User: The target is a NadR/Ttd14 AAA domain-containing protein from Pseudomonadota, and the site is a mostly helical surface with adjoining loops.

Target sequence: MSCMIGITGTHSSGKSTFFEEVRELAQARGLKVGRVADVATRCREAGFPILRDHTFDSTLWIMSSVIRAELESALVHDLVLVDRPVSDAIGYLEAALQVSGRTITADERHYLYTLVGMHSSRYALLFKTNLDLSIPLGEGRDPDVEFRIQADKHITRSLSELGIRTLDPRSPESASTIRALLDRMAAAA

Starting minibinder: GRSERIRRLLDELRERFAGRPEAAPILDAFADAIDVIYELYDRDRASPRYFAAAHQYFNAANALINLRPGDAEAERRFDALHDALMNR

Predicted structure:
């Protein structure tokens, strides 16, 4: 029996720390842990436009690649940690459409939102980070900071529209919920 | 309640866009979509009527935001309205 935990949101450094903590807690309980990483670089390398230039096709490629990796990892691991689940992709698409003034068709939007809505029920827990503007910017100014803010807002809007609830990874409720889940998994193994 | 909060937020957006005549029909489409979403969000989100309204809602919001790019006050109103409409 395999369990999936996703963390959505544009704040990348908080995700790595969170995943390492969850991995350690699971491994201490004897659970095999897999991780599904972000596929955006591979999407770009395959020739799709991404980020500001996201299209219906690039978003679908990303969603399907993540889902395939999740299903494969679940075959051999007790716990699968998912970095940038399908809800990230829909938020980045909506941000790209907004900033560029492009649209997709009603059928395309319906397809992607239905996919995200139905697929997200597979996560035993779904966490969301919030982009914090206190995150140090590297050298120079990053014009992509505004795009990441819009993407984060659109992730939140899309999750709300779909009725998908998330947990804050920093809350005490989250820590106790994770430990309870891991204890149940270990008892069943 | 929720209905009153949504109406107030729509009124505030109409005021903020009053100097932009091209915004009026977009705000009308936005308000029409909101009425359908309010009716169907908890009742029948799988219906074609709901999906058309959701599509119109997102398109109208994006078009309005693009009429005043960088307007943080307008964006706060859109966020609050989205919250009031969809946060159950």
């Amino acid at each position: 029996m395999s369990c999936m935990i996703g963390i959505t949101g544009t704040h990348s450094s908080g995700k790595s720390t969170f995943f390492e903590e969850v991995r350690e807690l699971a491994q201490a309980r004897g659970l095999k842990v897999g991780r599904v990483a972000d596929v955006a670089t591979r999407c770009r390398e395959a020739g799709f436009p991404i980020l500001r230039d996201h299209t219906f096709d690039s978003t679908l490629w990303i969603m399907s690649s993540v889902i395939r990796a999740e299903l494969e990892s679940a075959l051999v691991h007790d716990l699968v940690l998912v970095d940038r689940p399908v809800s990230d992709a829909i938020g980045y698409l909506e941000a790209a459409l907004q900033v560029s003034g492009r649209t997709i068709t009603a059928d395309e939007r319906h397809y992607l939102y239905t996919l995200v809505g139905m697929h997200s029920s597979r996560y035993a827990l779904l966490f969301k980070t919030n982009l914090d503007l206190s995150i140090p910017l590297g050298e120079g100014r990053d014009p992509d900071v505004e795009f990441r803010i819009q993407a984060d807002k659109h992730i939140t809007r899309s999750l709300s529209e779909l009725g998908i609830r998330t947990l804050d990874p920093r809350s005490p409720e989250s820590a106790s919920t994770i430990r309870a889940l891991l204890d149940r998994m270990a008892a069943a193994a | 309640g929720r209905s009153e909060r949504i109406r107030r937020l729509l009124d505030e957006l109409r005021e903020r866009f009053a100097g932009r005549p091209e915004a009026a029909p977009i705000l009308d489409a936005f308000a029409d979509a909101i009425d359908v979403i309010y009716e169907l969000y908890d009742r029948d989100r799988a219906s074609p009527r709901y999906f058309a309204a959701a599509h119109q809602y997102f398109n109208a919001a994006n078009a309005l935001i693009n009429l005043r790019p960088g307007d943080a006050e307008a964006e706060r109103r859109f966020d609050a309205l989205h919250d009031a409409l969809m946060n159950r």

How do they meet?

Reply: Binder helix 3 lies against target Gln98, Arg109 and Tyr113, while helix 4 faces target Lys153, Arg157, Ser160 and Glu161. Residues named here with numbers up to 88 are the binder's, and higher ones are the target's. All structures and binding effects are computed predictions, not measurements.

User: The first round is His55Glu. This helix 3 histidine touches Thr105 and Ala106 and hydrogen-bonds to Arg109. What happens?

Reply: It scores below the parent sequence, meaning the best design so far. No reliable pose emerges, but a negative charge near Arg109 apparently cannot replace the ring.

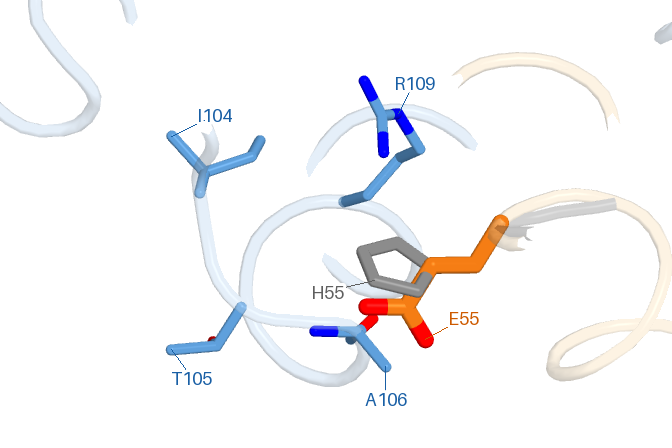
His55Glu overlaid on the parent's pose near Ala106 and Arg109, with the old side chain gray, the new orange and target residues blue. Dashes in these pictures mark polar contacts in a single prediction; only those that persist from model to model count as bonds in the text.

User: What about Tyr41Glu/Phe51Arg? Tyr41, on helix 2, bonds to Ser160's backbone and touches Glu161, while Phe51 rests against His110.

Reply: The pair is expected to hurt, and its placement is uncertain. Lost aromatic packing or repulsion from Glu161 could be responsible.

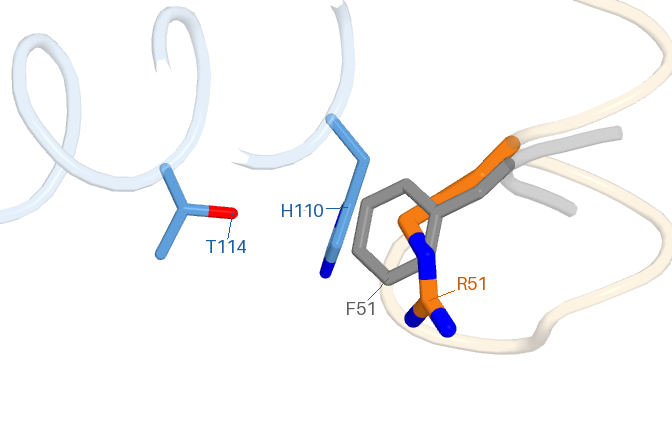
Phe51Arg with target His110 and Thr114.

User: And Phe51Asn alone, at that His110 contact?

Reply: The calculation disfavors it and settles on no clear pose. A small polar amide probably covers His110 less well than a phenyl ring.

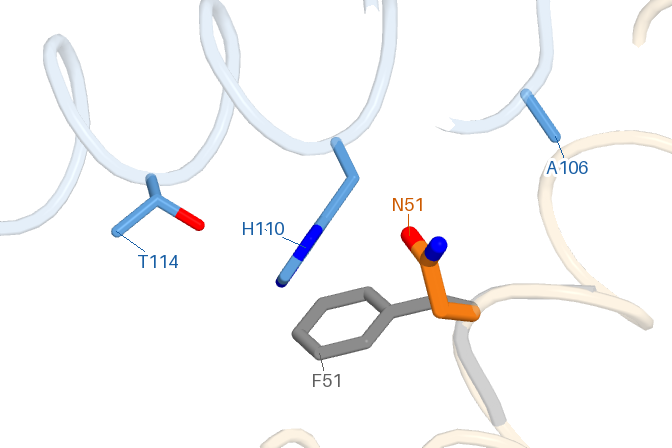
Phe51Asn overlaid near target Ala106, His110 and Thr114.

User: Glu75 on helix 4 forms a salt bridge with Lys153. How does Glu75Lys fare?

Reply: It is predicted to be deleterious. The docking is unresolved, though a positive charge facing Lys153 is plausibly repelled.

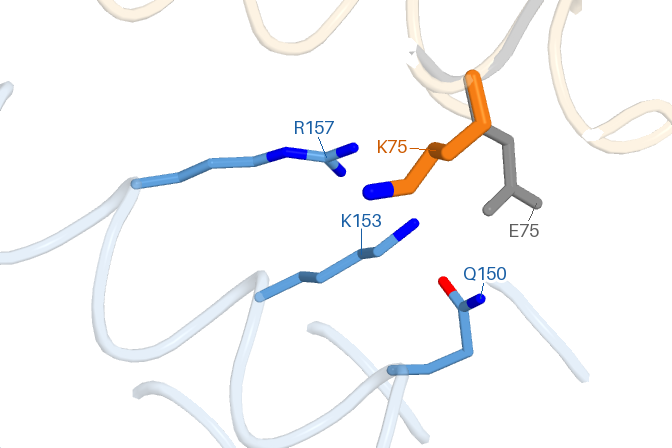
Glu75Lys overlaid near target Lys153 and Arg157.

User: Met86, also on helix 4, lies against Ser160 and Glu161. What does Met86Phe do?

Reply: It scores far above the parent sequence and is carried forward. Phe86 touches the same residues, perhaps more snugly with its rigid ring. Ala54 now meets Glu161, Tyr50's hydrogen bond moves to Glu161's backbone, Phe58 trades Arg109 for Arg157, and His82 loses its bond to Arg157's backbone.

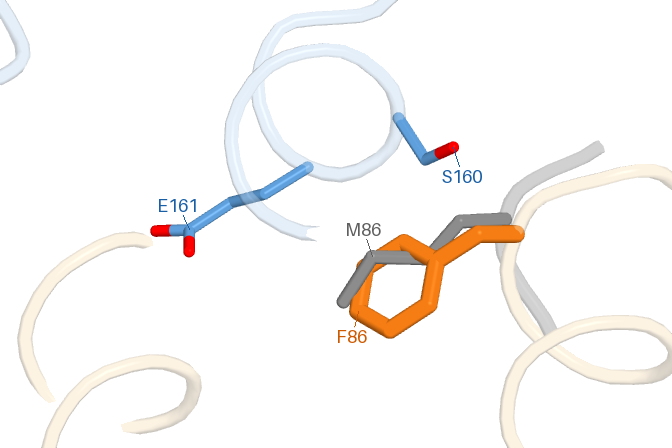
Met86Phe with target Ser160 and Glu161.

User: Next is Ala54Ile/Asn62Gln on helix 3, where Ala54 touches Glu161 and Asn62 touches Gln98.

Reply: This pair scores below the parent sequence. Both positions keep their partners and Phe58 gains Glu94 and Arg109, but it leaves Arg157, and Asn66 loses its bond to Gln98's backbone. Either larger side chain may shift the helix.

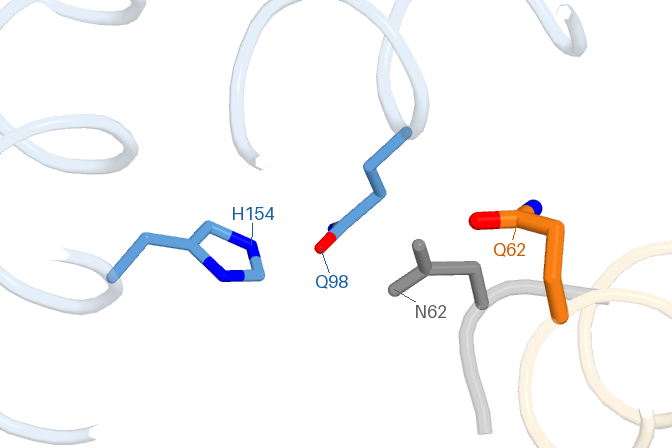
Asn62Gln with target Gln98 and His154.

User: Phe51 now contacts His110, Tyr113 and Leu162, with Ala54 against Glu161. What about Phe51Asp/Ala54Arg?

Reply: It is strongly disfavored by the calculation, leaving no dependable pose. Two charges probably suit this partly hydrophobic patch poorly, though their effects cannot be separated.

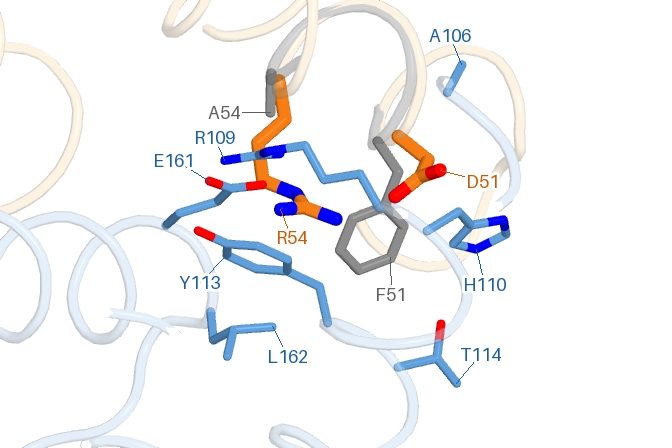
Phe51Asp/Ala54Arg overlaid near target His110, Tyr113, Glu161 and Leu162.

User: And His55Met/Phe86Ser? His55 bonds to Ile104's backbone and touches Thr105, Ala106 and Arg109, while Phe86 covers Ser160 and Glu161.

Reply: Together they are expected to hurt badly. The binder cannot be placed reliably, possibly because rings disappear from two separate parts of the interface.

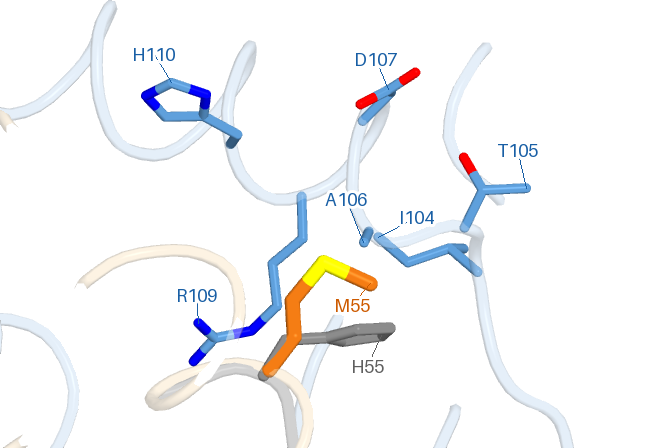
His55Met overlaid near target Ile104, Thr105, Ala106 and Arg109.

User: Ala61 on helix 3 has no consistent target contact. What comes of Ala61Glu?

Reply: It is predicted to be highly beneficial and joins the parent sequence. Glu61 forms a salt bridge with Arg157, the likely reason, since alanine has neither the reach nor the charge. His82 also bonds to Glu161, while Tyr50 and Ala54 lose their hold on that residue.

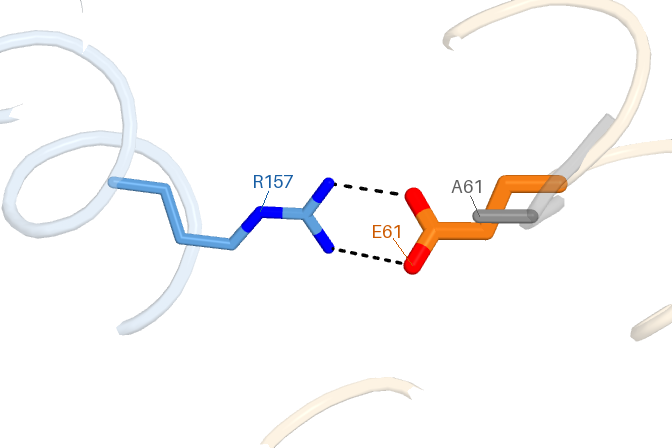
Ala61Glu with target Arg157.

User: How about Phe58His/His82Phe? Phe58 touches Arg109, Tyr113 and Glu161, and His82 hydrogen-bonds to Arg157 and Glu161.

Reply: The calculation favors the pair, so both are kept. His58 hydrogen-bonds to Glu94 and Glu161 while still touching Arg109, and Phe82 lies across Arg157, Ser160 and Glu161. A polar ring plausibly suits the two carboxylates, but neither edit is isolated.

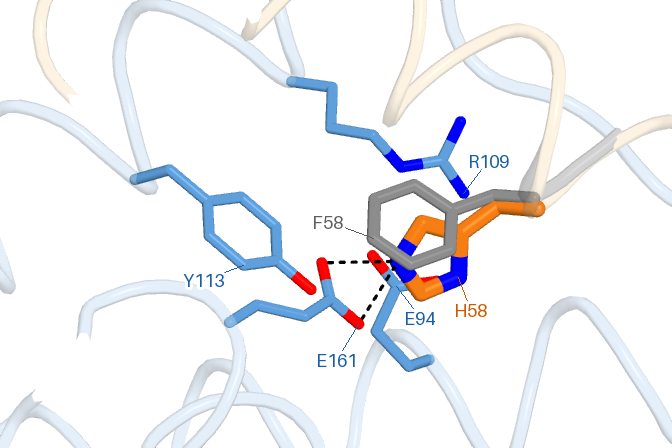
Phe58His with target Glu94, Arg109, Tyr113 and Glu161.

User: His58Phe/Ile65Val changes that partner of Glu94 and Glu161, plus an isoleucine resting on Gln98. What follows?

Reply: The variant scores below the parent sequence. Phe58 only grazes Arg109 and Arg157, Val65 hardly reaches Gln98, and His55 and Asn59 lose their bonds to Arg109. Both missing hydrogen bonds and looser packing may contribute.

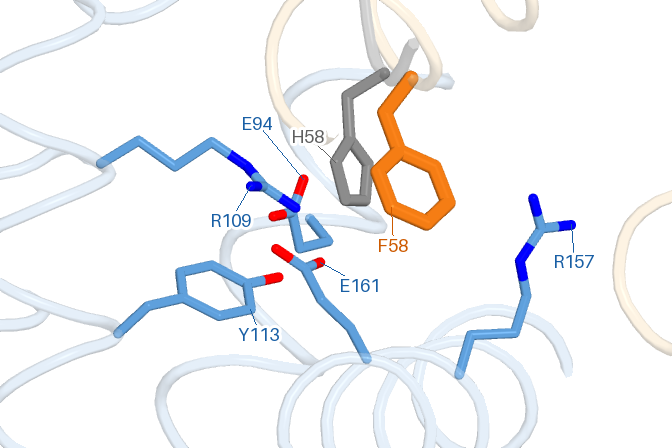
His58Phe with target Glu94, Arg109, Arg157 and Glu161.

User: What of His55Val? The histidine currently touches Thr105 and Ala106 and bonds to Arg109.

Reply: It is predicted to be severely deleterious. Val55 still touches Ala106 and Arg109, but its side chain cannot hydrogen-bond. Asn59 also loses its bond to Arg109, although His58 gains one. Hydrophobic contact alone seems insufficient here.

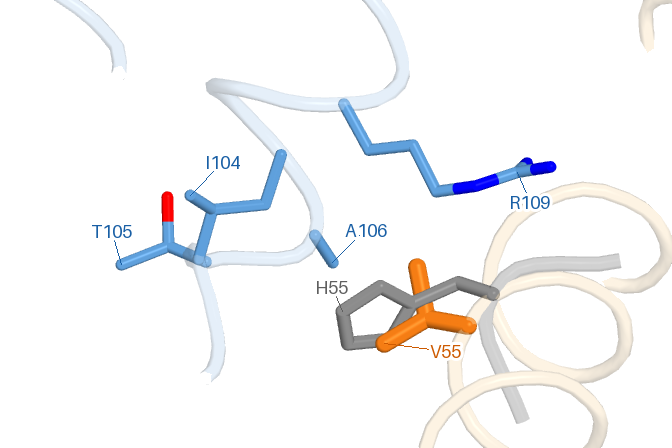
His55Val with target Thr105, Ala106 and Arg109.

User: And Glu39Asp, at a helix 2 position without a lasting target contact?

Reply: The prediction is neutral, and the parent sequence stays. Asp39 keeps the charge and likewise does not engage the target.

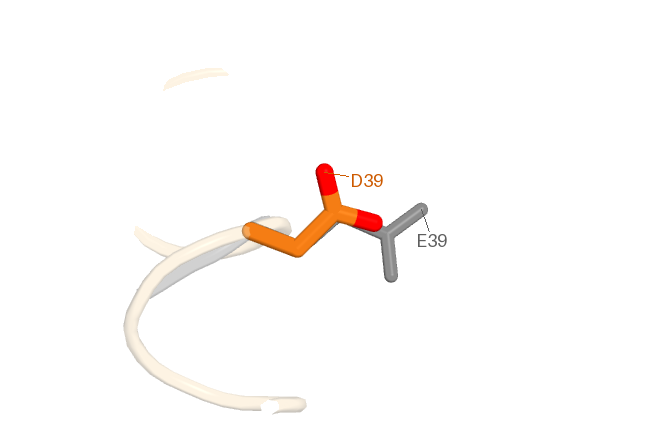
Glu39Asp, with no target residue close enough to draw.

User: Ala18Gly/Ala24Glu alters a loop and helix 2, where neither alanine holds the target. Does it matter?

Reply: It scores about level with the parent sequence and is not kept. Neither new residue makes a stable contact, which probably explains the indifference.

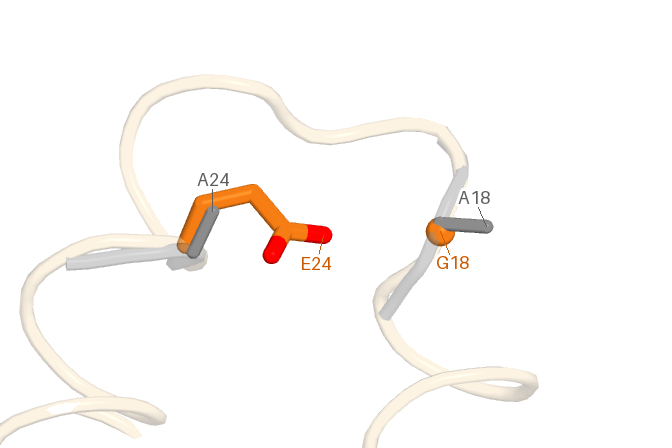
Ala18Gly/Ala24Glu, with no target residue nearby.

User: What about Asn59Val/Phe82His? Asn59 bonds to Arg109, and Phe82 covers Arg157, Ser160 and Glu161.

Reply: The calculation has no real preference, so the parent sequence stands. Val59 merely brushes Arg109, while His82 touches Arg157 and bonds to Glu161. One hydrogen bond may offset the other, or both may matter little.

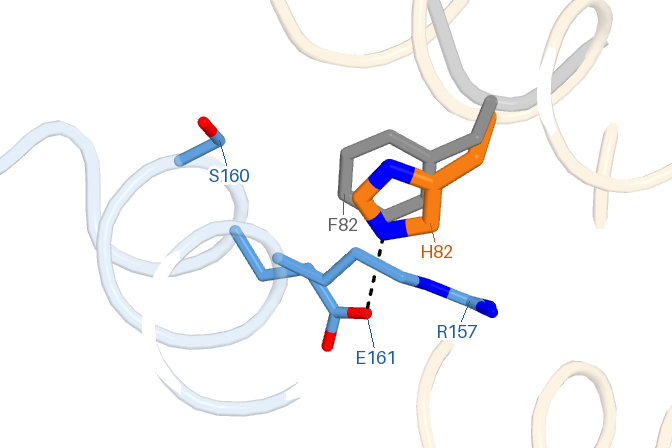
Phe82His with target Arg157, Ser160 and Glu161.

User: Tyr41His/Phe82His pairs that same edit with a change to the tyrosine contacting Ser160 and Glu161. How does it compare?

Reply: It is predicted to be neutral and is not carried forward. His41 bonds to Glu161's backbone and His82 to its side chain, perhaps balancing contacts that Tyr50 and His58 lose there.

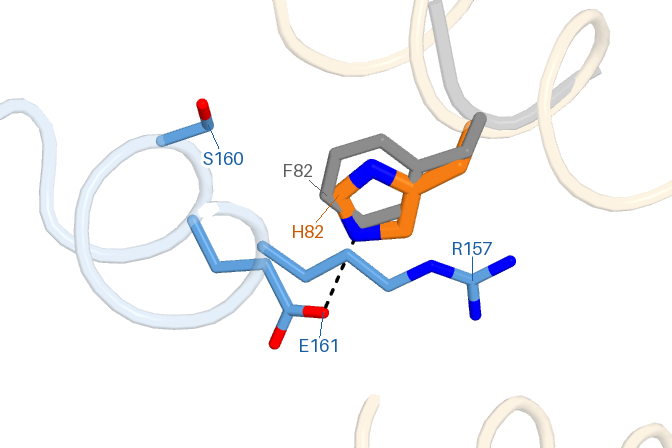
Phe82His in this variant, beside target Arg157, Ser160 and Glu161.

User: And Phe51Tyr/His55Glu? Phe51 sits against His110 and Tyr113, and His55 against Thr105, Ala106 and Arg109.

Reply: This scores far below the parent sequence. Tyr51 touches Ala106 and His110 but leaves Tyr113. Glu55 keeps Thr105 and Ala106 yet forms no salt bridge with Arg109, and Asn59's bond there disappears. His55Glu is also disfavored alone, so it probably contributes.

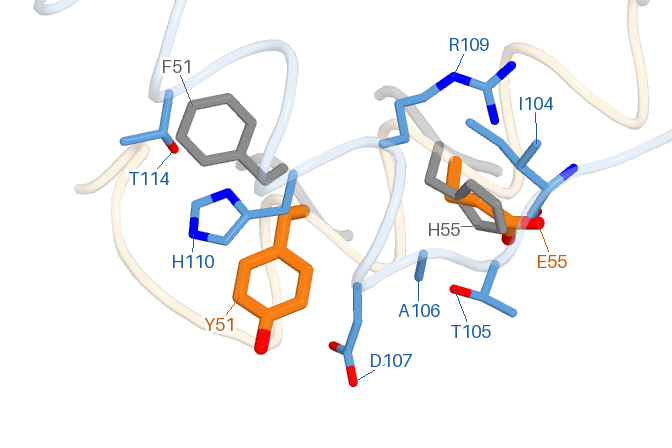
Phe51Tyr/His55Glu with target Thr105, Ala106, Arg109 and His110.

User: What does Ala54Leu/Phe82His do? Ala54 just skims Glu161, and Phe82 still covers Arg157, Ser160 and Glu161.

Reply: It is expected to help and becomes the parent sequence. Leu54 fits against Tyr113 and Glu161, while His82 touches Arg157 and bonds to Glu161. The other Phe82His pairs are neutral, which hints at a role for leucine's added packing, but no variant isolates it.

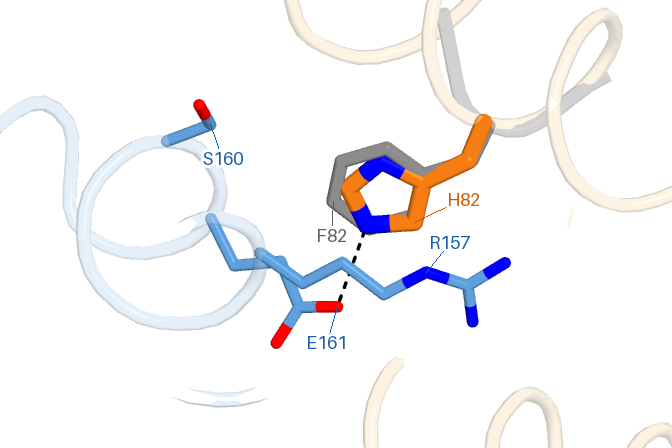
Phe82His facing target Arg157, Ser160 and Glu161.

User: Which design is best overall?

Reply: The one carrying Ala54Leu/Phe58His/Ala61Glu/Met86Phe, with position 82 back to histidine. It scores far above the start, and its interface is predicted with confidence.

Final sequence: GRSERIRRLLDELRERFAGRPEAAPILDAFADAIDVIYELYDRDRASPRYFAALHQYHNAENALINLRPGDAEAERRFDALHDALFNR

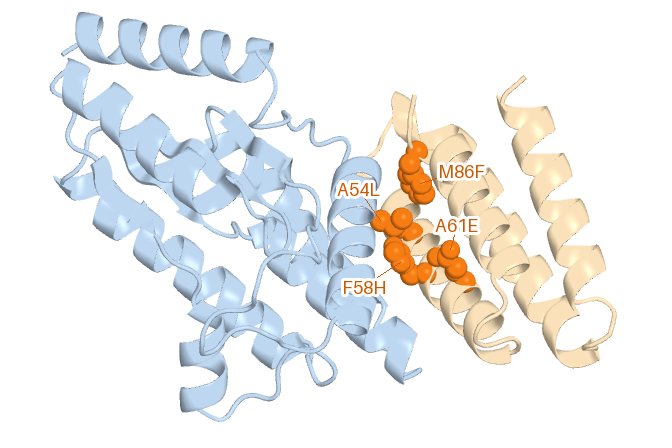
The final complex, with the target pale blue, the binder pale orange and side chains differing from the start as orange spheres.

User: So what does this target want from a binder?

Reply: The predictions most clearly favor an aromatic ring at binder position 86, over target Ser160 and Glu161, and a carboxylate at 61, facing Arg157. They also favor keeping His55 to pack and hydrogen-bond at Arg109, and Phe51 against His110, Tyr113 and Leu162. Leucine at 54 and histidine at 58 have support only from paired edits. Position 82 appears to accept histidine or phenylalanine, and the edits away from the interface change little.

The predictions argue against glutamate or valine at 55, small polar residues at 51, and a positive charge at 75 near Lys153. Less certainly, because the edits come in pairs, they also disfavor charges at 51, isoleucine or arginine at 54, and serine at 86.